# Reading the interface between a minibinder and HxlR

A glutamine on a helix of HxlR, a bacterial HTH-type transcriptional activator, sits where helices 1 and 3 of this 93-residue minibinder meet the target. The site also offers tyrosines, arginines and a loop with adjacent prolines.

Target sequence: MDTKKGDLMENKDSLFGKCPYFTAQKVFSGKWSILIMYHLNEGPLRYGELQRRMDDITQATLTKQLRMLEDFRLVSRHVYSEIPPKVEYSLTDLGKAFNPVLEEFRIWGDKYIESIKNK

Starting binder: SSEKLSPREAQINLAEALHFAEVFIEDAEKDPKDKENEKKAAANEKVLEERYKDFYDAIKGDEDLMKKYKALFELAKKAIEKLKEIMEKVRNQ

Every structure and effect on binding here comes from a computed prediction of the interface, not from measurement. Each design edits the best one so far, called the working design. Residues belong to the binder unless marked as the target's.

## Helix 1 along the target surface

The first design is R8→E + I12→S + E26→Q + K39→R. R8 forms a salt bridge with target D55 and hydrogen-bonds to the backbone of target R52, while I12 rests against target G48, Q51 and R52. E26 grazes target R67 and R77, and K39 has no lasting contact. The result is a large predicted loss, with no reliable placement of the binder. Putting an acid beside target D55 is one plausible cause.

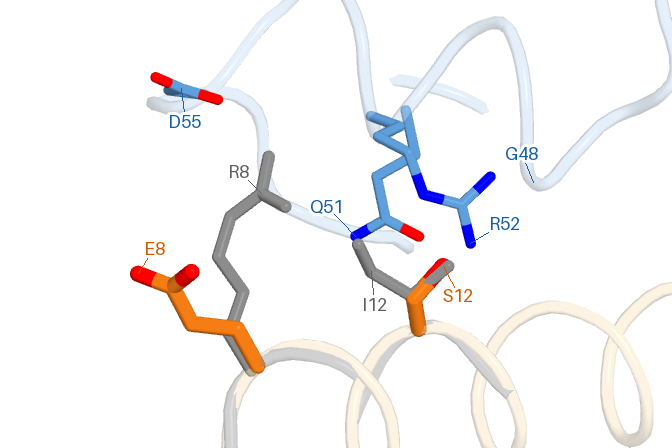
R8→E and I12→S overlaid on the earlier pose near target G48, Q51, R52 and D55, with old side chains gray, new ones orange and target residues blue. Dashes in these pictures mark polar contacts in a single prediction; the text follows the consensus of the predictions, so the two can differ.

V23→E replaces a valine lying against the target's strand residues R77 and V87. Predicted affinity decreases, and the docking becomes uncertain. Despite the nearby arginine, a charge may fit this partly nonpolar spot poorly.

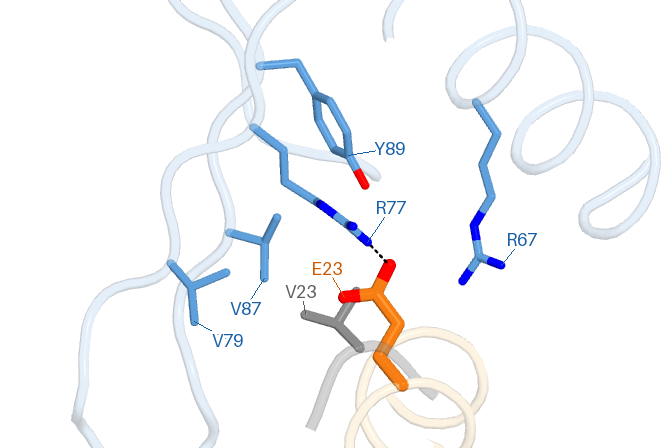
V23→E with target R67, R77 and V87.

A15→Y puts an aromatic ring where alanine meets target Q59. This is a much poorer predicted binder, without a settled pose. There is probably too little room for tyrosine.

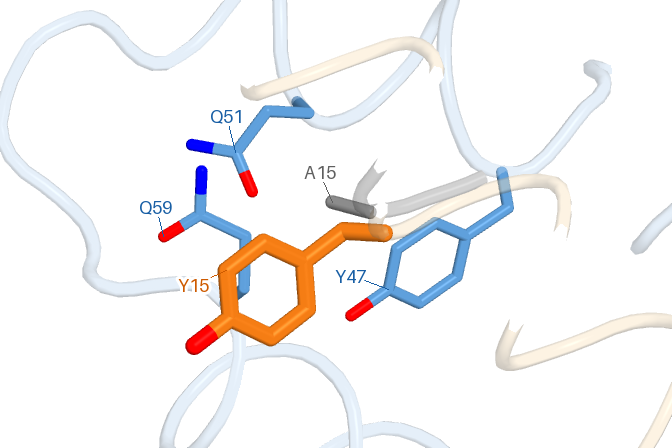
A15→Y with target Y47, Q51 and Q59.

Next comes I12→W + H19→M + V23→Y + N44→V. H19 lies against target Y47 and Y89, hydrogen-bonding to the latter, and N44 brushes target P85; I12 and V23 sit as described above. The design comes out far behind in the prediction and has no dependable pose. Crowding by the new rings or loss of the histidine's hydrogen bond could be responsible.

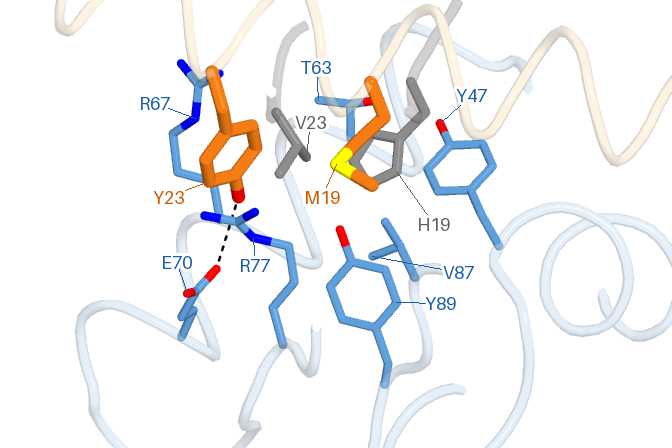
H19→M and V23→Y with target Y47, R77, V87 and Y89.

I12→R + E16→H + F20→M + A43→G reaches from I12's patch around target R52 to the proline loop. E16 contacts target Y47 and hydrogen-bonds to the backbone of target G48, F20 covers target P85, K86 and V87, and A43 meets target I83. Predicted affinity decreases sharply, leaving the placement unresolved. Adding a positive charge and removing an acid may suit this arginine-rich surface badly, though no edit is isolated.

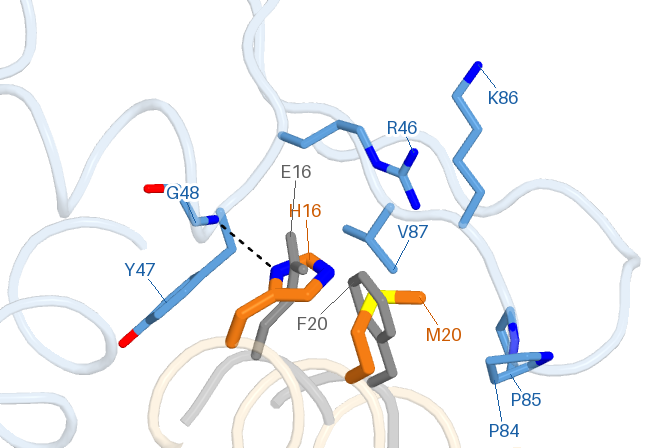
E16→H and F20→M with target R46, Y47, G48, P85 and V87.

R8→L alone replaces the arginine that links to target D55 and the backbone of target R52. The edit is computed to be unfavorable. Leucine makes no lasting contact, suggesting that this position contributes through polar interactions.

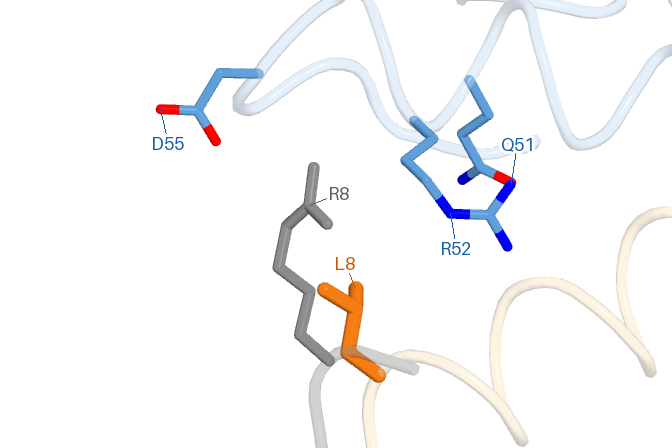
R8→L with target Q51, R52 and D55.

## Around target Q59

A15→S adds a hydroxyl to the side chain facing target Q59. It comes out ahead in the prediction and becomes the working design. Serine keeps that contact, and L18 now also settles against target Q59. A small polar group seems to suit the glutamine without tyrosine's bulk, although no new hydrogen bond appears.

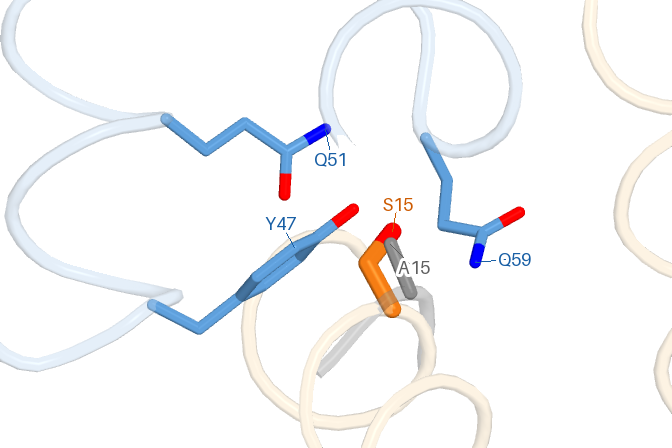
A15→S with target Y47, Q51 and Q59.

In E22→Q + E36→G + E49→K + L75→A, E22 starts out hydrogen-bonded to target Q59, L75 skims target Q59 and A60, and E36 and E49 have no steady partner on the target. This is a predicted gain, and all four edits carry forward. Q22 keeps the hydrogen bond without the charge, the other new residues make no stable target contact, and A43 loses its hold on target I83. These contacts do not explain the gain.

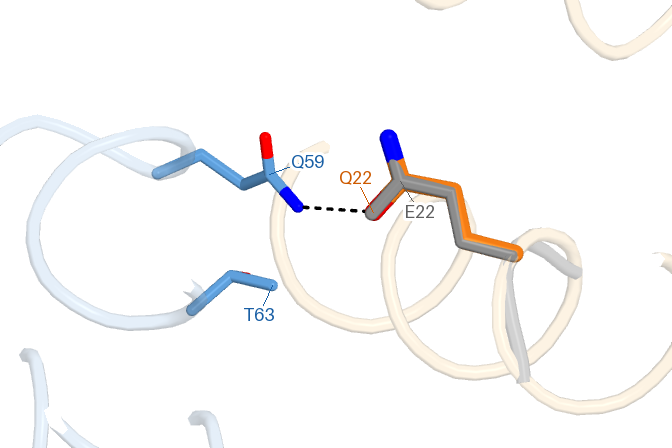
E22→Q with target Q59 and T63.

## The target's tyrosines, proline loop and neighboring helix

H19→V + F20→L changes the middle of helix 1. In the working design, H19 nestles among target Y47, T63, V87 and Y89, hydrogen-bonding to target T63 and Y89, while F20 covers target V79, P85, K86 and V87. A large predicted loss follows, with no trustworthy pose. Valine cannot supply those hydrogen bonds, though leucine may also contribute.

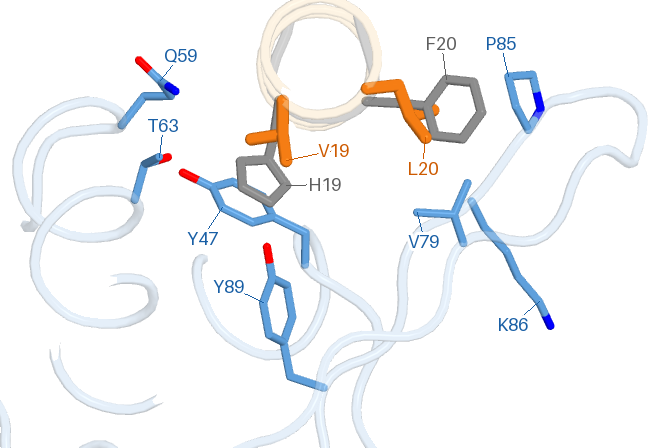
H19→V and F20→L with target Y47, T63, P85 and Y89.

Q11→M alters a residue that only grazes target Q51. It is computed to be strongly unfavorable. The binder docks differently, with M11 against target P85. Perhaps the added nonpolar surface encourages a competing arrangement.

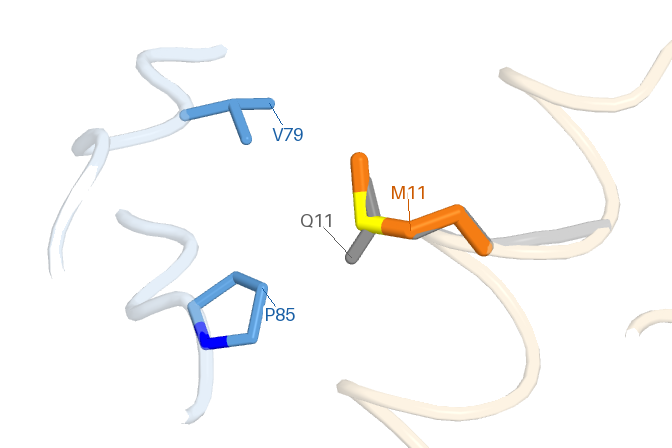
Q11→M near target V79 and P85, with the old binder overlaid on the new pose.

E9→H + F20→L + Q22→H + V23→F edits E9's salt bridge to target R52, F20's contact with the proline loop, Q22's hydrogen bond to target Q59 and V23's contact with target R77. The design falls far behind in the prediction and cannot be placed with confidence. Lost polar links or bulk at position 23 are possible reasons.

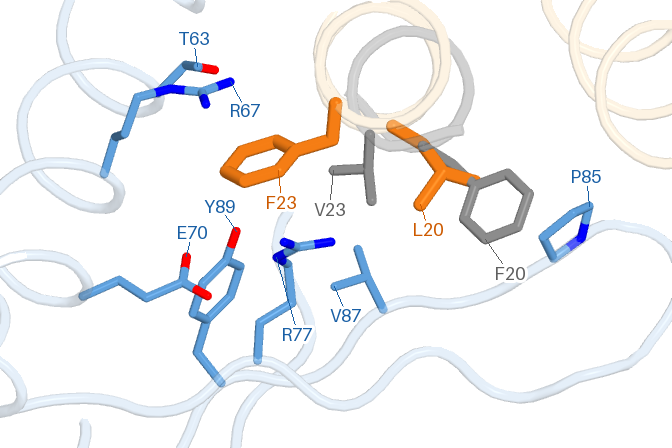
F20→L and V23→F with target R77, P85, V87 and Y89.

F20→S + K89→I removes the ring lying over target V79, P85, K86 and V87, and changes a helix 3 lysine with no regular target contact. Predicted affinity increases, so both edits join the working design. S20 only brushes target P85 and V87, I89 finds no steady partner, and A43 regains target I83. The smaller residue may let helix 2 approach the loop, but neither edit is tested alone.

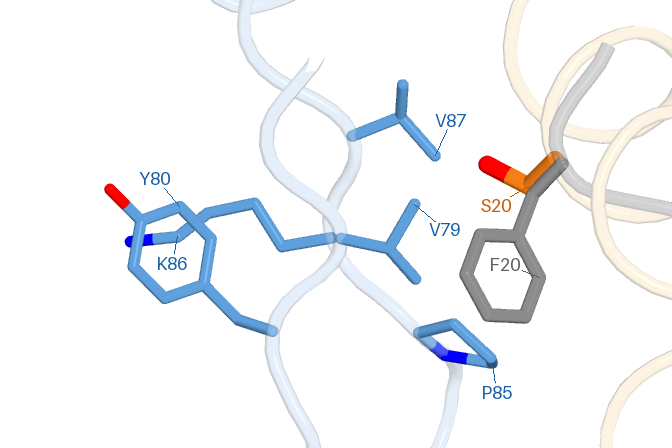
F20→S with target V79, P85, K86 and V87.

Q11→M + S20→T + G36→E + M87→E changes Q11's light contact with target Q51 and S20's with target P85 and V87, plus two positions without stable target contacts. Predicted affinity is essentially unchanged, and the working design stays. T20 sits more firmly on target P85 and V87; target Q51 gains packing from I12 and a hydrogen bond from S15; H19 loses target V87. These shifts may cancel. M11 merely grazes target Q51 here, so its earlier effect appears to depend on context.

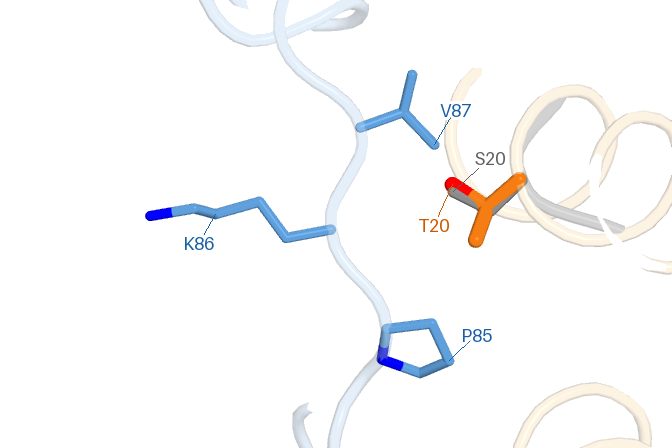
S20→T with target P85, K86 and V87.

H19→V by itself replaces the histidine hydrogen-bonded to target T63 and Y89. The predicted loss is large. Valine touches target Y47 and Q59 but forms neither bond. L18 and L72 also leave target Q59, and K68 loses its salt bridge to target D56, suggesting that the polar ring helps seat the whole binder.

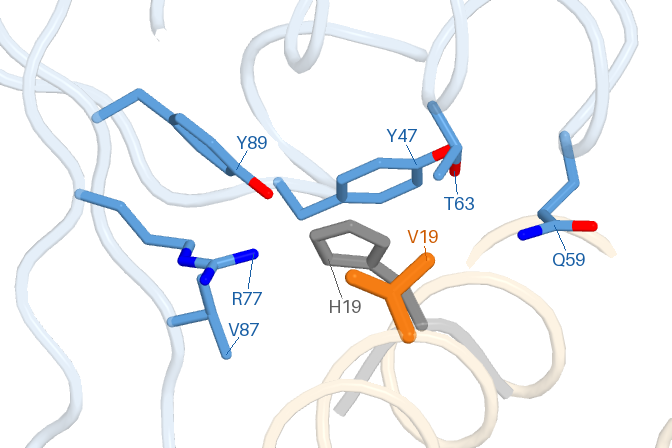
H19→V with target Y47, Q59, T63 and Y89.

## Helices 1 and 2 across the site

S15→A + V23→I removes the hydroxyl beside target Q59 and enlarges the side chain on target R77. The pair makes a much poorer predicted binder. The pose changes, placing A15 on target P85 and I23 against target G48, E49 and R52. Either edit could have unsettled the earlier fit.

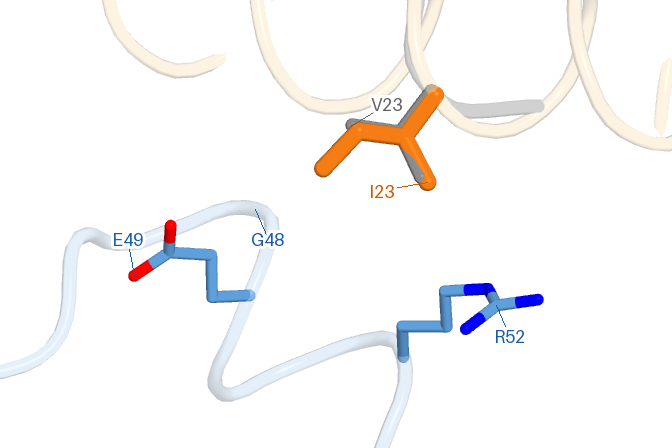
V23→I near target G48, E49 and R52, with the old binder overlaid on the new pose.

R8→Y + I12→F + V23→N + A43→V replaces R8's links to target R52 and D55, along with the packing of I12 on target G48 and R52, V23 on target R77 and A43 on target I83. Predicted affinity decreases steeply. N23 hydrogen-bonds to target R77, F12 lies against target Q51 and R52, and V43, S20 and V47 meet target P85. However, Y8 only skims target R52, and L72 leaves target Q59. The new contacts apparently cannot make up for those lost.

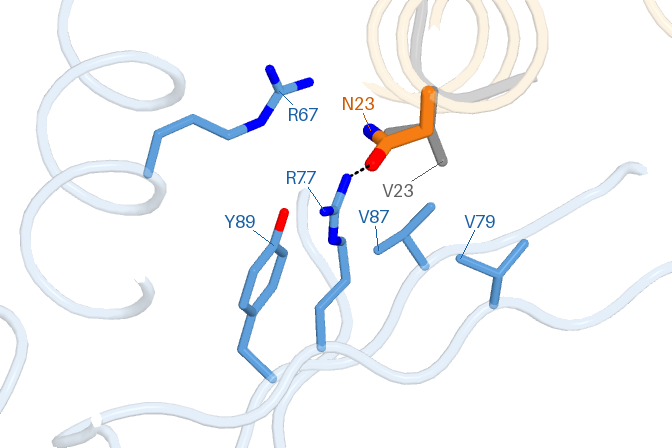
V23→N with target R67, R77 and V87.

S15→A + V47→I edits the serine facing target Q59 and the helix 2 valine on target P84. It comes out far behind in the prediction. The binder adopts another pose, with A15 at target P85 and I47 at target Q59. Both designs that restore alanine shift the pose, which hints that serine helps set the orientation, although each also carries a valine-to-isoleucine edit.

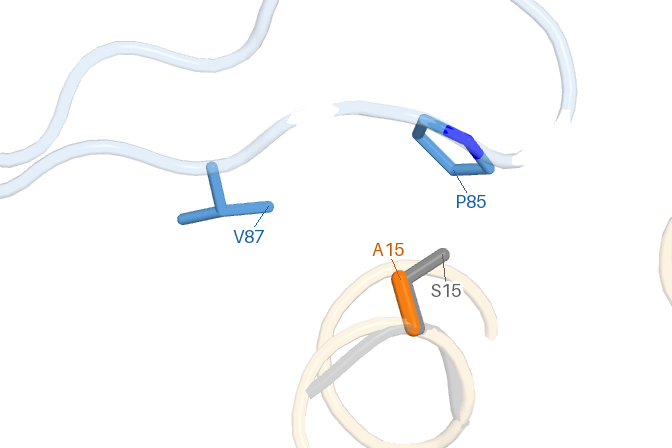
S15→A near target P85 and V87, with the old binder overlaid on the new pose.

## The whole interface

The best design carries A15→S + F20→S + E22→Q + E36→G + E49→K + L75→A + K89→I. It is a far better predicted binder than the start, with a confidently modelled interface.

Its sequence: SSEKLSPREAQINLSEALHSAQVFIEDAEKDPKDKGNEKKAAANEKVLKERYKDFYDAIKGDEDLMKKYKALFEAAKKAIEKLKEIMEIVRNQ

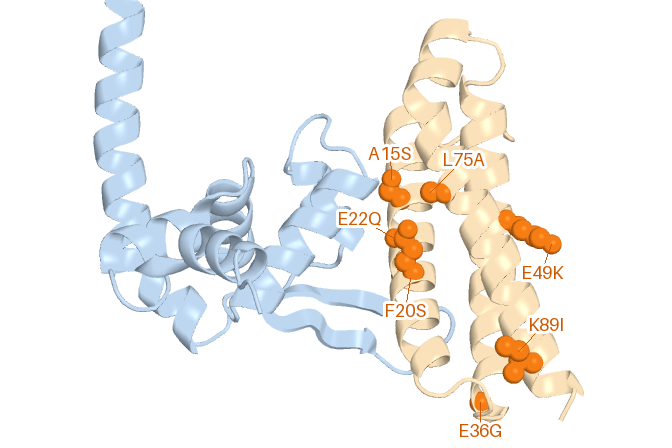
The final complex, with the target pale blue, the binder pale orange and side chains that differ from the start as orange spheres.

The predictions favor an interface carried by helix 1. Single edits support histidine at 19 for hydrogen bonds to target T63 and Y89, arginine at 8 for target D55 and the R52 backbone, a small polar serine at 15 beside target Q59, and valine over glutamate at 23. Combined edits suggest that serine or threonine suffices at 20 and that glutamine suits 22.

Other preferences rest mainly on modelled contacts: acids at 16 and 26 for target R46, R67 and R77, lysine at 68 for target D56, aliphatic side chains at 12, 18 and 72, and compact ones at 43 and 47 against the proline loop. The predictions argue against trading R8 or H19 for aliphatic residues, putting a large ring at 15 or an acid at 23, and, less certainly, adding bulk at 12 or 23.